# Side-chain substitutions in a minibinder against FliS

The target is the flagellar secretion chaperone FliS from Desulfovibrionales.

Target sequence: MYSNAARAYFSTKVNTTSQEELVVMLFEAAIKFLEQAKIKIEEKDYQEKGNAISKTLDIIAELDSSLNTERGGEVAQNLHALYQFCQSRLLMANLKMDVQIIDEVIGMLKEVGSAFAEVIQSQKLK

Starting binder sequence: MPPSYREIRARLVSGNKVVHAVLRSGEEPEDPAIRELVRQWLGVYPPQSDGPPSRIRRIGSRFIVD

The two are predicted to dock like this:
Amino acid sequence: MYSNAARAYFSTKVNTTSQEELVVMLFEAAIKFLEQAKIKIEEKDYQEKGNAISKTLDIIAELDSSLNTERGGEVAQNLHALYQFCQSRLLMANLKMDVQIIDEVIGMLKEVGSAFAEVIQSQKLK
Amino acid sequence: MPPSYREIRARLVSGNKVVHAVLRSGEEPEDPAIRELVRQWLGVYPPQSDGPPSRIRRIGSRFIVD
């Protein structure tokens, strides 16, 4: 467990990062944990595979619960459905240790996350 | 009848490509449906207001700090 000073430092750093950047960083973290889960399946390290998938599930749940349906409209509804599907697939991947399902979810997260990454790039160039 | 997962993914992928093109061009699209699509994508995770920290910031402290 981090010390109180370390937790205060990490909280401050996150709070100075724009929300758009945080969203992109969360997509990147989720993909990174899924790449780790694939490696841990190959290594037969099933505890660390489960930890990596659990972290991904936590990230997706937070992205889902943070959707603004009033402003995001149909896009938000479709993202919600996609996030629910990703979570269901990851629970199956965890049960079956199925790397192909993990790759499927990685692909979907990359497809969706690229729009949010493009928002960041557009804002930096302006 | 609710759309299938495949249709939902296809709609998101198609919309994502349109949003990319609009943002890269820097020009406001003439088609109102495309303007609305872009507005919706920009609105799904709006900037934090003066209220309590967003859930995204809280989870970010856990997974994406140094």
């Amino acid at each position: 467990m981090y010390s109180n000073a370390a937790r205060a430092y990490f909280s401050t750093k996150v709070n100075t990062t724009s929300q758009e950047e945080l969203v992109v960083m969360l997509f990147e973290a989720a993909i990174k944990f899924l790449e780790q889960a694939k490696i841990k399946i190959e290594e037969k390290d099933y505890q660390e595979k489960g930890n990596a998938i659990s972290k991904t599930l936590d990230i997706i749940a937070e992205l889902d619960s943070s959707l603004n349906t009033e402003r995001g409209g149909e896009v938000a509804q479709n993202l919600h459905a996609l996030y629910q599907f990703c979570q269901s697939r990851l629970l199956m991947a965890n049960l079956k240790m199925d790397v192909q399902i993990i790759d499927e979810v990685i692909g979907m997260l990359k497809e969706v996350g690229s729009a949010f990454a493009e928002v960041i790039q557009s804002q930096k160039l302006k | 009848m609710p759309p299938s997962y495949r249709e939902i993914r296809a709609r998101l992928v198609s919309g994502n490509k349109v949003v990319h093109a609009v943002l890269r061009s820097g020009e406001e699209p003439e088609d109102p449906a495309i303007r609305e699509l872009v507005r919706q994508w920009l609105g799904v995770y709006p900037p934090q207001s003066d209220g309590p920290p967003s859930r995204i910031r809280r989870i970010g402290s856990r997974f994406i700090v140094d």

All structures and binding effects described here are computed predictions, not measurements.

## 1. Y45V and P46S

The binder substitutions Y45V and P46S are predicted to weaken binding relative to the starting design, which remains the parent. In the binder's loop, Y45 lies against FliS V23, L63, S66, L67 and F116 and hydrogen-bonds to Y83 and the L63 backbone. Valine makes neither bond and, in a shifted pose, meets FliS F116, V119 and I120. Serine loses the proline's backbone hydrogen bond to FliS Q19. Together the changes probably loosen an anchor.

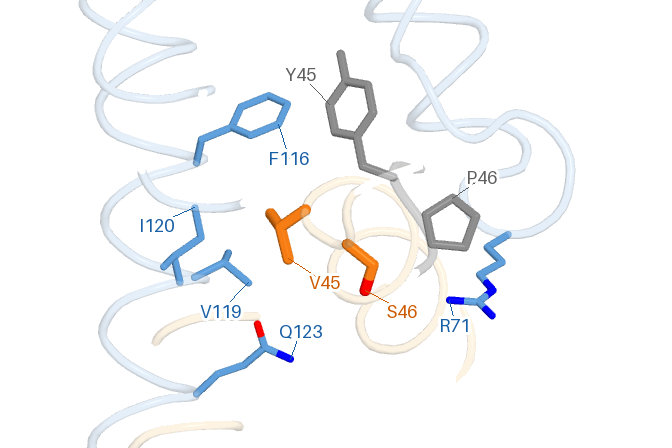
Y45V and P46S near FliS R71, F116, V119 and I120, with the old binder laid onto the new pose, old side chains gray, new ones orange and target residues blue. The close-ups each come from a single predicted structure, whose polar contacts are dashed; the description keeps to bonds found in a majority of the models.

## 2. H20V, I59A and G60A

With H20V, I59A and G60A, predicted binding is far stronger. In binder helix 1, V20 gives up histidine's hydrogen bonds to FliS S114 and E118 and rests against E118 and V119. In helix 3, A59 retains isoleucine's contacts with FliS L26 and E62, while A60 settles against FliS V14 and L22. Added nonpolar contact and alanine's greater helix propensity than glycine may both contribute, but their effects are not separated. This mutant becomes the parent.

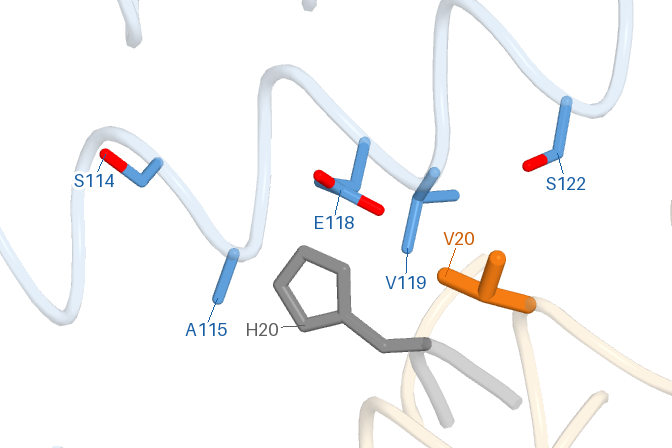
H20V beside FliS S114, A115, E118, V119 and S122.

## 3. Y5L, W41L and L42T

The mutant carrying Y5L, W41L and L42T greatly underperforms the parent in silico and is discarded. It has no reliable bound structure, so only the old contacts can be read: Y5 with FliS F85, W41 with FliS V75, A115 and F116, and L42 with FliS Q123. Removing a broad indole ring from a hydrophobic patch is one plausible cause.

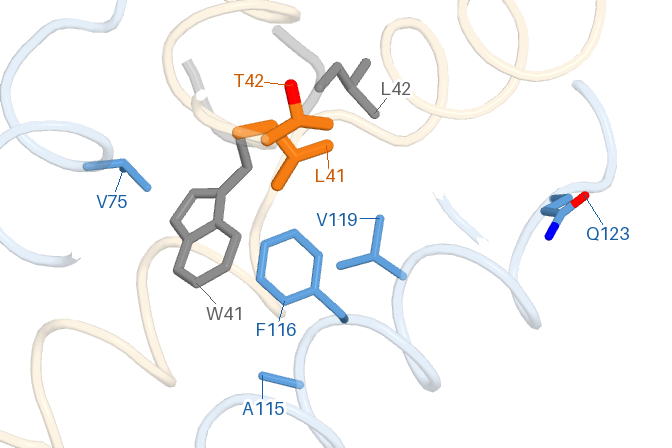
W41L and L42T with FliS V75, A115, F116 and Q123.

## 4. Q40R and L42Q

Q40R and L42Q, both in binder helix 2, are predicted to weaken binding sharply, and neither is kept. Q40 lies over FliS G72, G73 and V75; arginine leaves G73 and hydrogen-bonds to the FliS R71 backbone. Q42 finds no lasting partner, whereas leucine touches FliS Q123. The pose shifts and helix 1 loses contacts, which may outweigh the new bond.

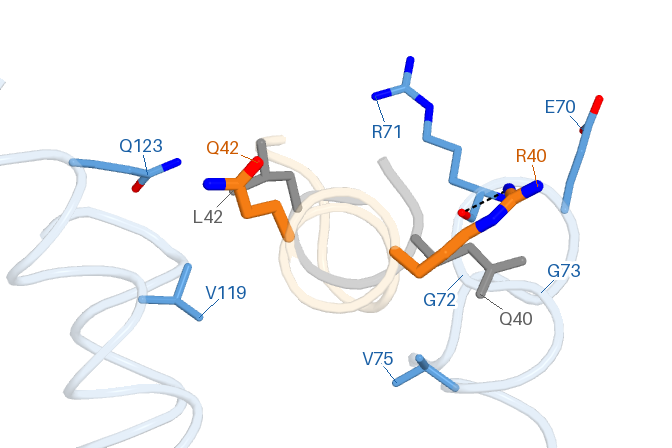
Q40R and L42Q near FliS R71, G72, G73, V75 and Q123.

## 5. Y5W, I8M and S54H

Combining Y5W, I8M and S54H makes predicted binding much weaker, so the parent stands. In helix 1, W5 adds FliS L82 to its F85 contact and M8 adds FliS A81, but binder R9 leaves FliS L82 and M108. In the loop, H54 loses the serine's hydrogen bond to FliS Q19. The added packing apparently fails to repay these losses.

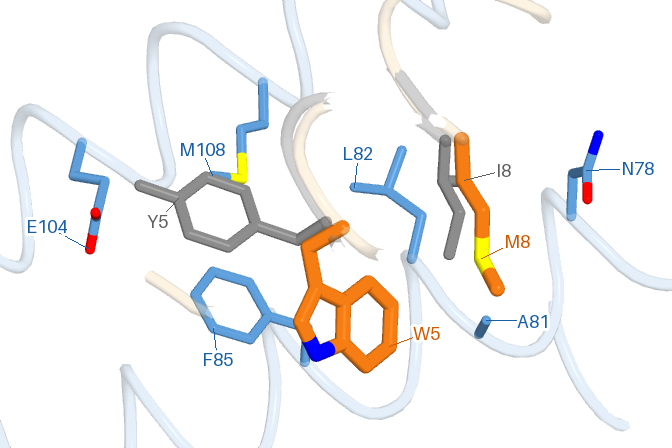
Y5W and I8M alongside FliS N78, A81, L82, F85 and M108.

## 6. L23F, R55K and A60M

L23F, R55K and A60M together underperform by a wide margin in silico and are dropped. F23 extends to FliS Q123, and M60 to FliS M25 and L26. Lysine preserves the charge of R55 but loses its salt bridge to FliS E62, merely grazing that surface. Binder R24 also loses its hydrogen bond to FliS S122. Missing polar links, added bulk or both could be responsible.

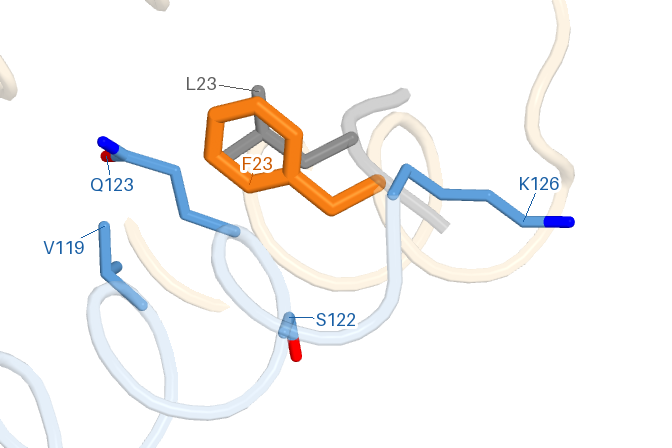
L23F next to FliS V119, S122, Q123 and K126.

## 7. I8F, N16I and S54Y

For I8F, N16I and S54Y, predicted binding is far weaker, leaving the parent unchanged. F8 spreads from FliS N78 onto A81 and L82. I16 trades asparagine's hydrogen bond to the FliS A115 backbone for added contact with E111 and V112. Y54, like histidine in mutant 5, loses the bond to FliS Q19, suggesting that small, polar serine suits this loop position better than a ring.

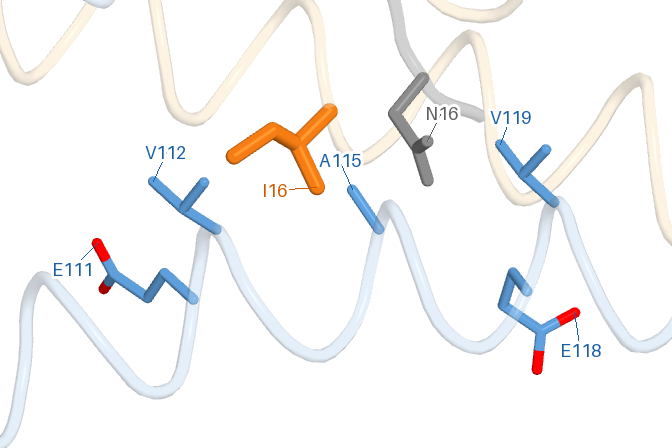
N16I among FliS E111, V112, A115, E118 and V119.

## 8. N16H and L23A

The pair N16H and L23A is predicted to weaken binding greatly and is not retained. H16 still touches FliS A115 but no longer bonds to its backbone. A23 keeps contact with FliS V119 and replaces packing against S122 with a backbone hydrogen bond, while binder R24 disengages from that serine. These modest changes do not readily explain so large an effect.

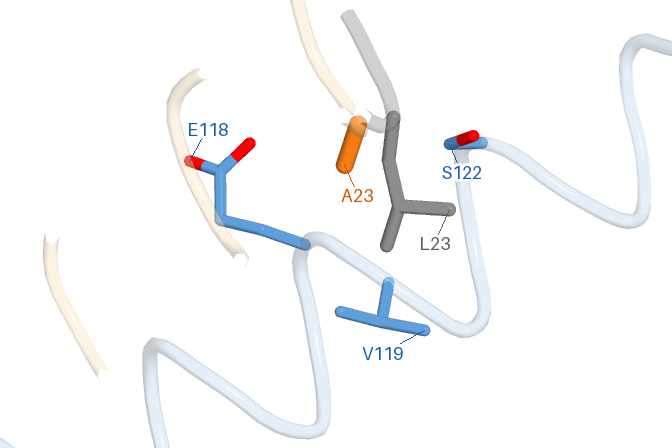
L23A near FliS E118, V119 and S122, with the old binder superimposed on the new pose.

## 9. Y5G and Q40Y

With Y5G and Q40Y, the mutant severely underperforms in silico and is set aside. No dependable pose emerges, so any explanation is tentative. Glycine removes the side chain that meets FliS F85 and may destabilize helix 1. Tyrosine may fit poorly where glutamine lies close to FliS G72, G73 and V75.

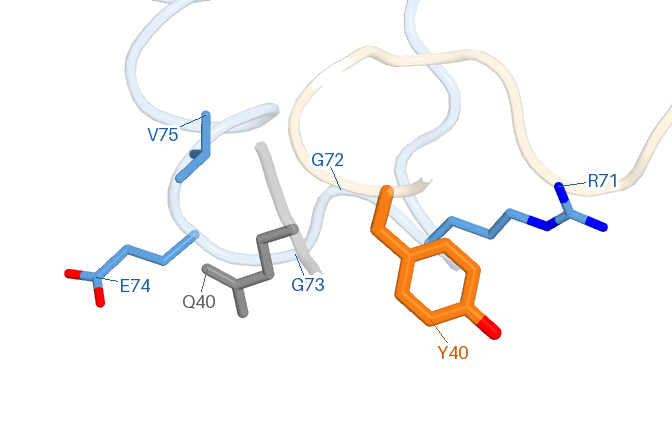
Q40Y beside FliS R71, G72, G73, E74 and V75, with the mutant laid onto the parent's pose.

## 10. I8L, V20W and P46Q

I8L, V20W and P46Q give much weaker predicted binding and are not carried forward. L8 gains FliS A81 and L82, but W20, despite its size, touches only FliS E118 and loses valine's contact with V119. The backbone hydrogen bond at binder position 46 moves from FliS Q19 to N68. A poorly fitting indole and a loop freed from proline's constraint are both possible causes.

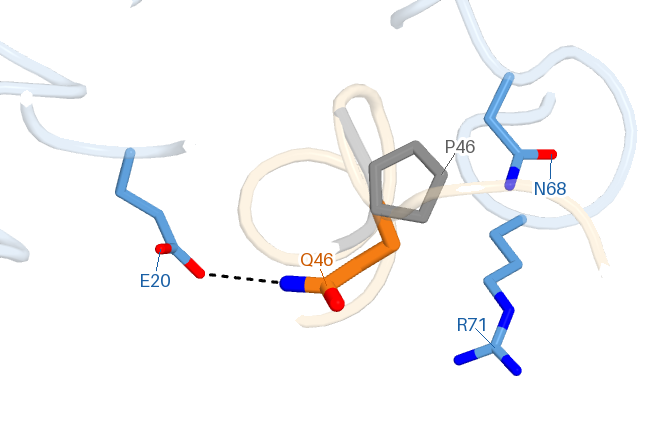
P46Q with FliS E20, N68 and R71.

## 11. V44I and F63I

V44I with F63I is predicted to weaken binding, and the parent is retained. I44 preserves the backbone hydrogen bond to FliS N68 and most of valine's packing, exchanging FliS G72 for V75. In helix 3, F63 spans FliS F33, K55, D58 and I59, whereas isoleucine reaches only D58 and I59. The missing aromatic ring seems the likelier cost, although it is not tested alone.

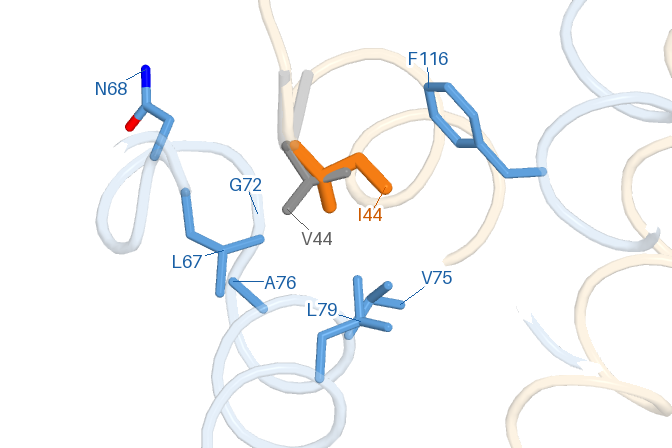
V44I amid FliS N68, G72, V75, A76, L79 and F116.

## 12. R39Q and R57H

The R39Q and R57H mutant underperforms in silico and does not replace the parent. Binder position 39 only brushes FliS R71 with either side chain. R57, however, hydrogen-bonds to the backbone of FliS V14 and T17, while histidine simply rests against FliS Q19 and L22. Arginine's long reach and hydrogen-bond donors probably suit these backbone carbonyls better.

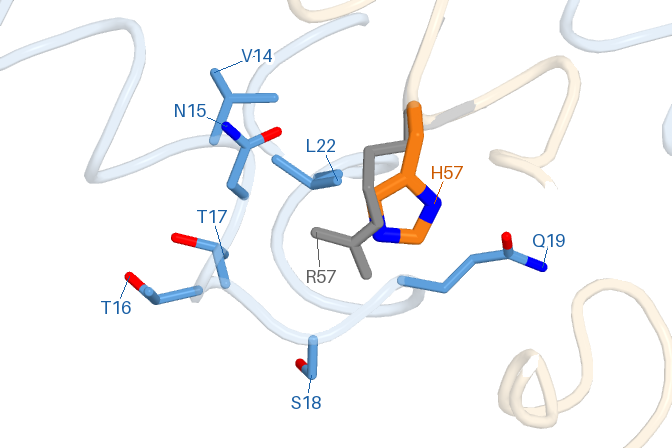
R57H facing FliS V14, T17, Q19 and L22.

## 13. V44Y and F63Y

After V44Y and F63Y, predicted binding is far weaker, and both are rejected. Y44 keeps the backbone bond to FliS N68 and exchanges G72 for L67 and V75. Y63 keeps phenylalanine's contacts and adds a hydrogen bond to FliS D58. Binder W41, however, loses FliS F116, hinting that the large ring at position 44 crowds its neighbor. Partly burying a hydroxyl at 63 might also carry a cost.

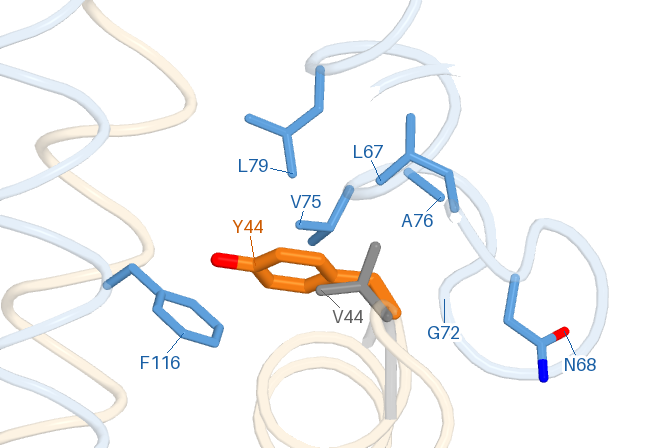
V44Y with FliS L67, N68, V75, A76, L79 and F116.

## 14. R24L and I56M

R24L and I56M are predicted to weaken binding severely, so the parent stays. The mutant cannot be placed reliably on FliS. In the parent, R24 forms a salt bridge with FliS E118 and a hydrogen bond with S122, neither available to a leucine side chain. I56 nestles among FliS Q19, L22, V23, L26, L63 and S66, a site that may prefer compact, branched isoleucine to flexible methionine.

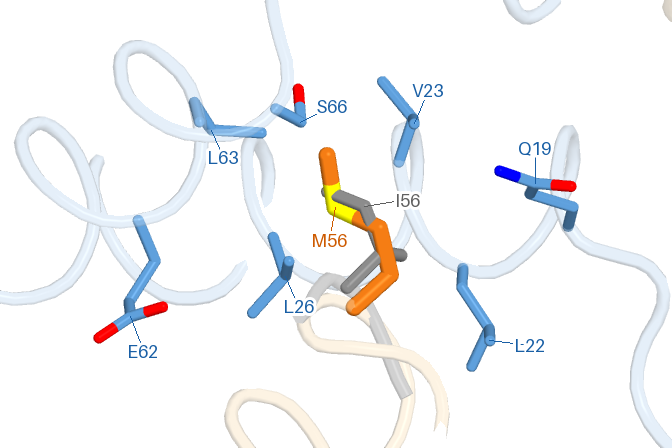
I56M surrounded by FliS Q19, L22, V23, L26, L63 and S66.

## 15. Y5I and N16A

The mutant with Y5I and N16A outperforms the parent in silico. I5 touches both FliS L82 and F85, where tyrosine meets only F85. A16 stays against FliS A115 without asparagine's hydrogen bond, and binder V19 gains FliS V119. Better nonpolar fit and a helix-favoring alanine may outweigh the lost bond, though neither substitution can be credited alone. Both are carried into the new parent.

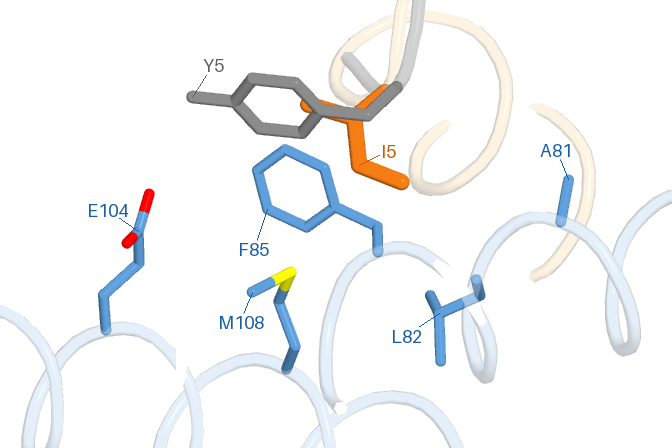
Y5I near FliS A81, L82, F85 and M108.

## 16. I5V, L23S and R24L

With I5V, L23S and R24L, predicted binding is much weaker, and none is adopted. V5 moves from FliS L82 and F85 to M108 and E111. At the other end of helix 1, S23 and L24 make no persistent contact, giving up the packing against FliS S122 and Q123 and the hydrogen bond to S122. Binder A16 also leaves FliS A115, suggesting that the whole helix sits less securely.

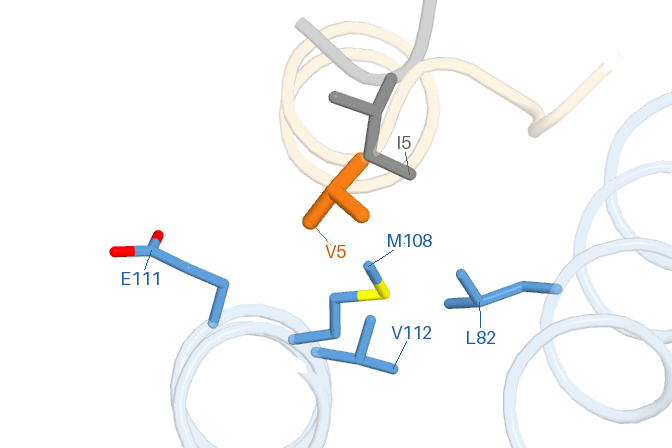
I5V with FliS L82, M108, E111 and V112, the old binder overlaid on the new pose.

## 17. Y45V and A59L

Y45V paired with A59L is predicted to weaken binding substantially, and the parent holds. V45 meets FliS Q19, E20 and F116 but loses tyrosine's hydrogen bonds and most of its packing partners. Binder L59 keeps FliS L26 and E62 and adds FliS I59. The parallel with mutant 1 supports an anchoring role for Y45, although both mutants contain a second change.

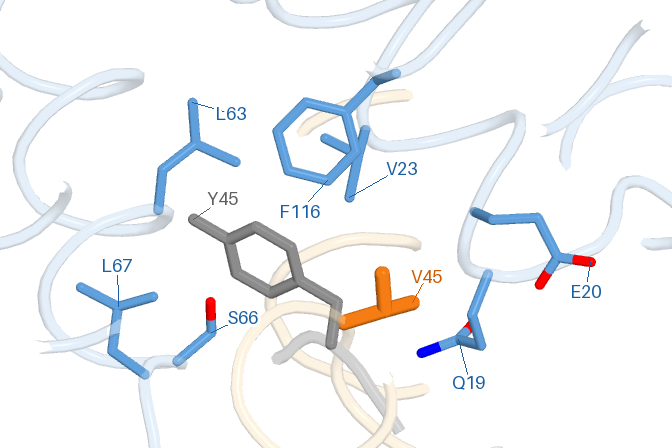
Y45V among FliS Q19, E20, V23, L63, S66, L67 and F116.

## 18. R24H, R57S and A60W

The combination of R24H, R57S and A60W strongly underperforms in silico and is not kept. H24 maintains the hydrogen bond to FliS S122, but S57 loses arginine's bonds to the FliS V14 and T17 backbone. W60 leaves FliS V14 and extends to M25 and L26, while binder A59 loses FliS L26. Too little reach at 57 and too much bulk at 60 would be consistent with mutants 12 and 6.

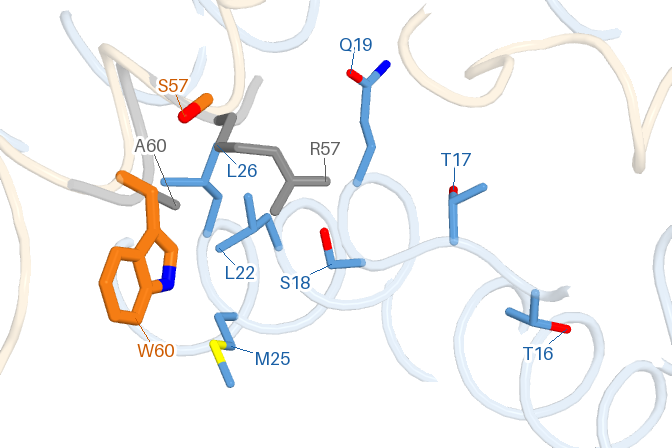
R57S and A60W beside FliS T17, Q19, L22, M25 and L26.

## What FliS wants from a binder

The best design overall is mutant 15, which carries Y5I, N16A, H20V, I59A and G60A. Its predicted binding is far stronger than that of the starting design, and its interface is modelled with confidence.

Final binder sequence: MPPSIREIRARLVSGAKVVVAVLRSGEEPEDPAIRELVRQWLGVYPPQSDGPPSRIRRAASRFIVD

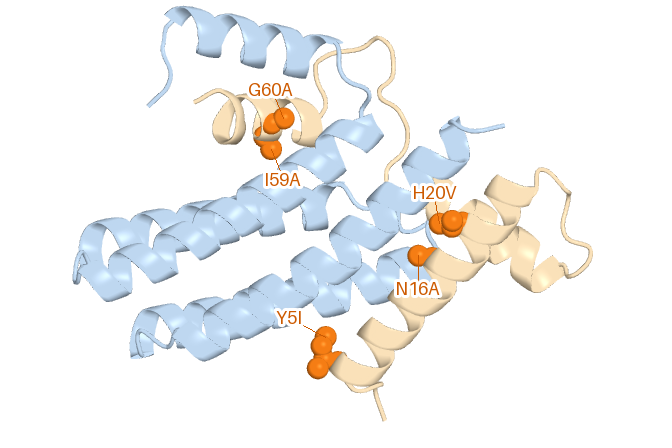
The final complex, with FliS pale blue, the binder pale orange and the side chains that differ from the start as orange spheres.

Because every mutant combines substitutions, the preferences of single positions are inferences. Along binder helix 1, the predictions favor compact nonpolar side chains: I5 against FliS L82 and F85, A16 against FliS A115, and V20 against FliS E118 and V119. Binder R9 and R11 pair with FliS E111 and E74, while binder L23 and R24 hold the helix end near FliS S122.

In helix 2 and the following loop, they favor aromatic W41 and Y45 with a small V44, all meeting FliS F116. The tyrosine also supplies hydrogen bonds to FliS L63 and Y83. Binder Q40, L42, P46 and S54 fare best as they are.

In helix 3, they favor branched I56 among FliS L22, V23, L26 and L63, alanines at binder positions 59 and 60, and phenylalanine at 63 reaching FliS F33. Arginines at 55 and 57 provide the salt bridge to FliS E62 and the bonds to the FliS V14 and T17 backbone.

The predictions disfavor shrinking the binder's aromatic anchors at 41, 45 and 63, replacing its arginines at 24, 55 and 57, and placing bulky side chains at 20, 44, 54 or 60. Extra contact from a larger residue often comes with lost contacts elsewhere and weaker predicted binding.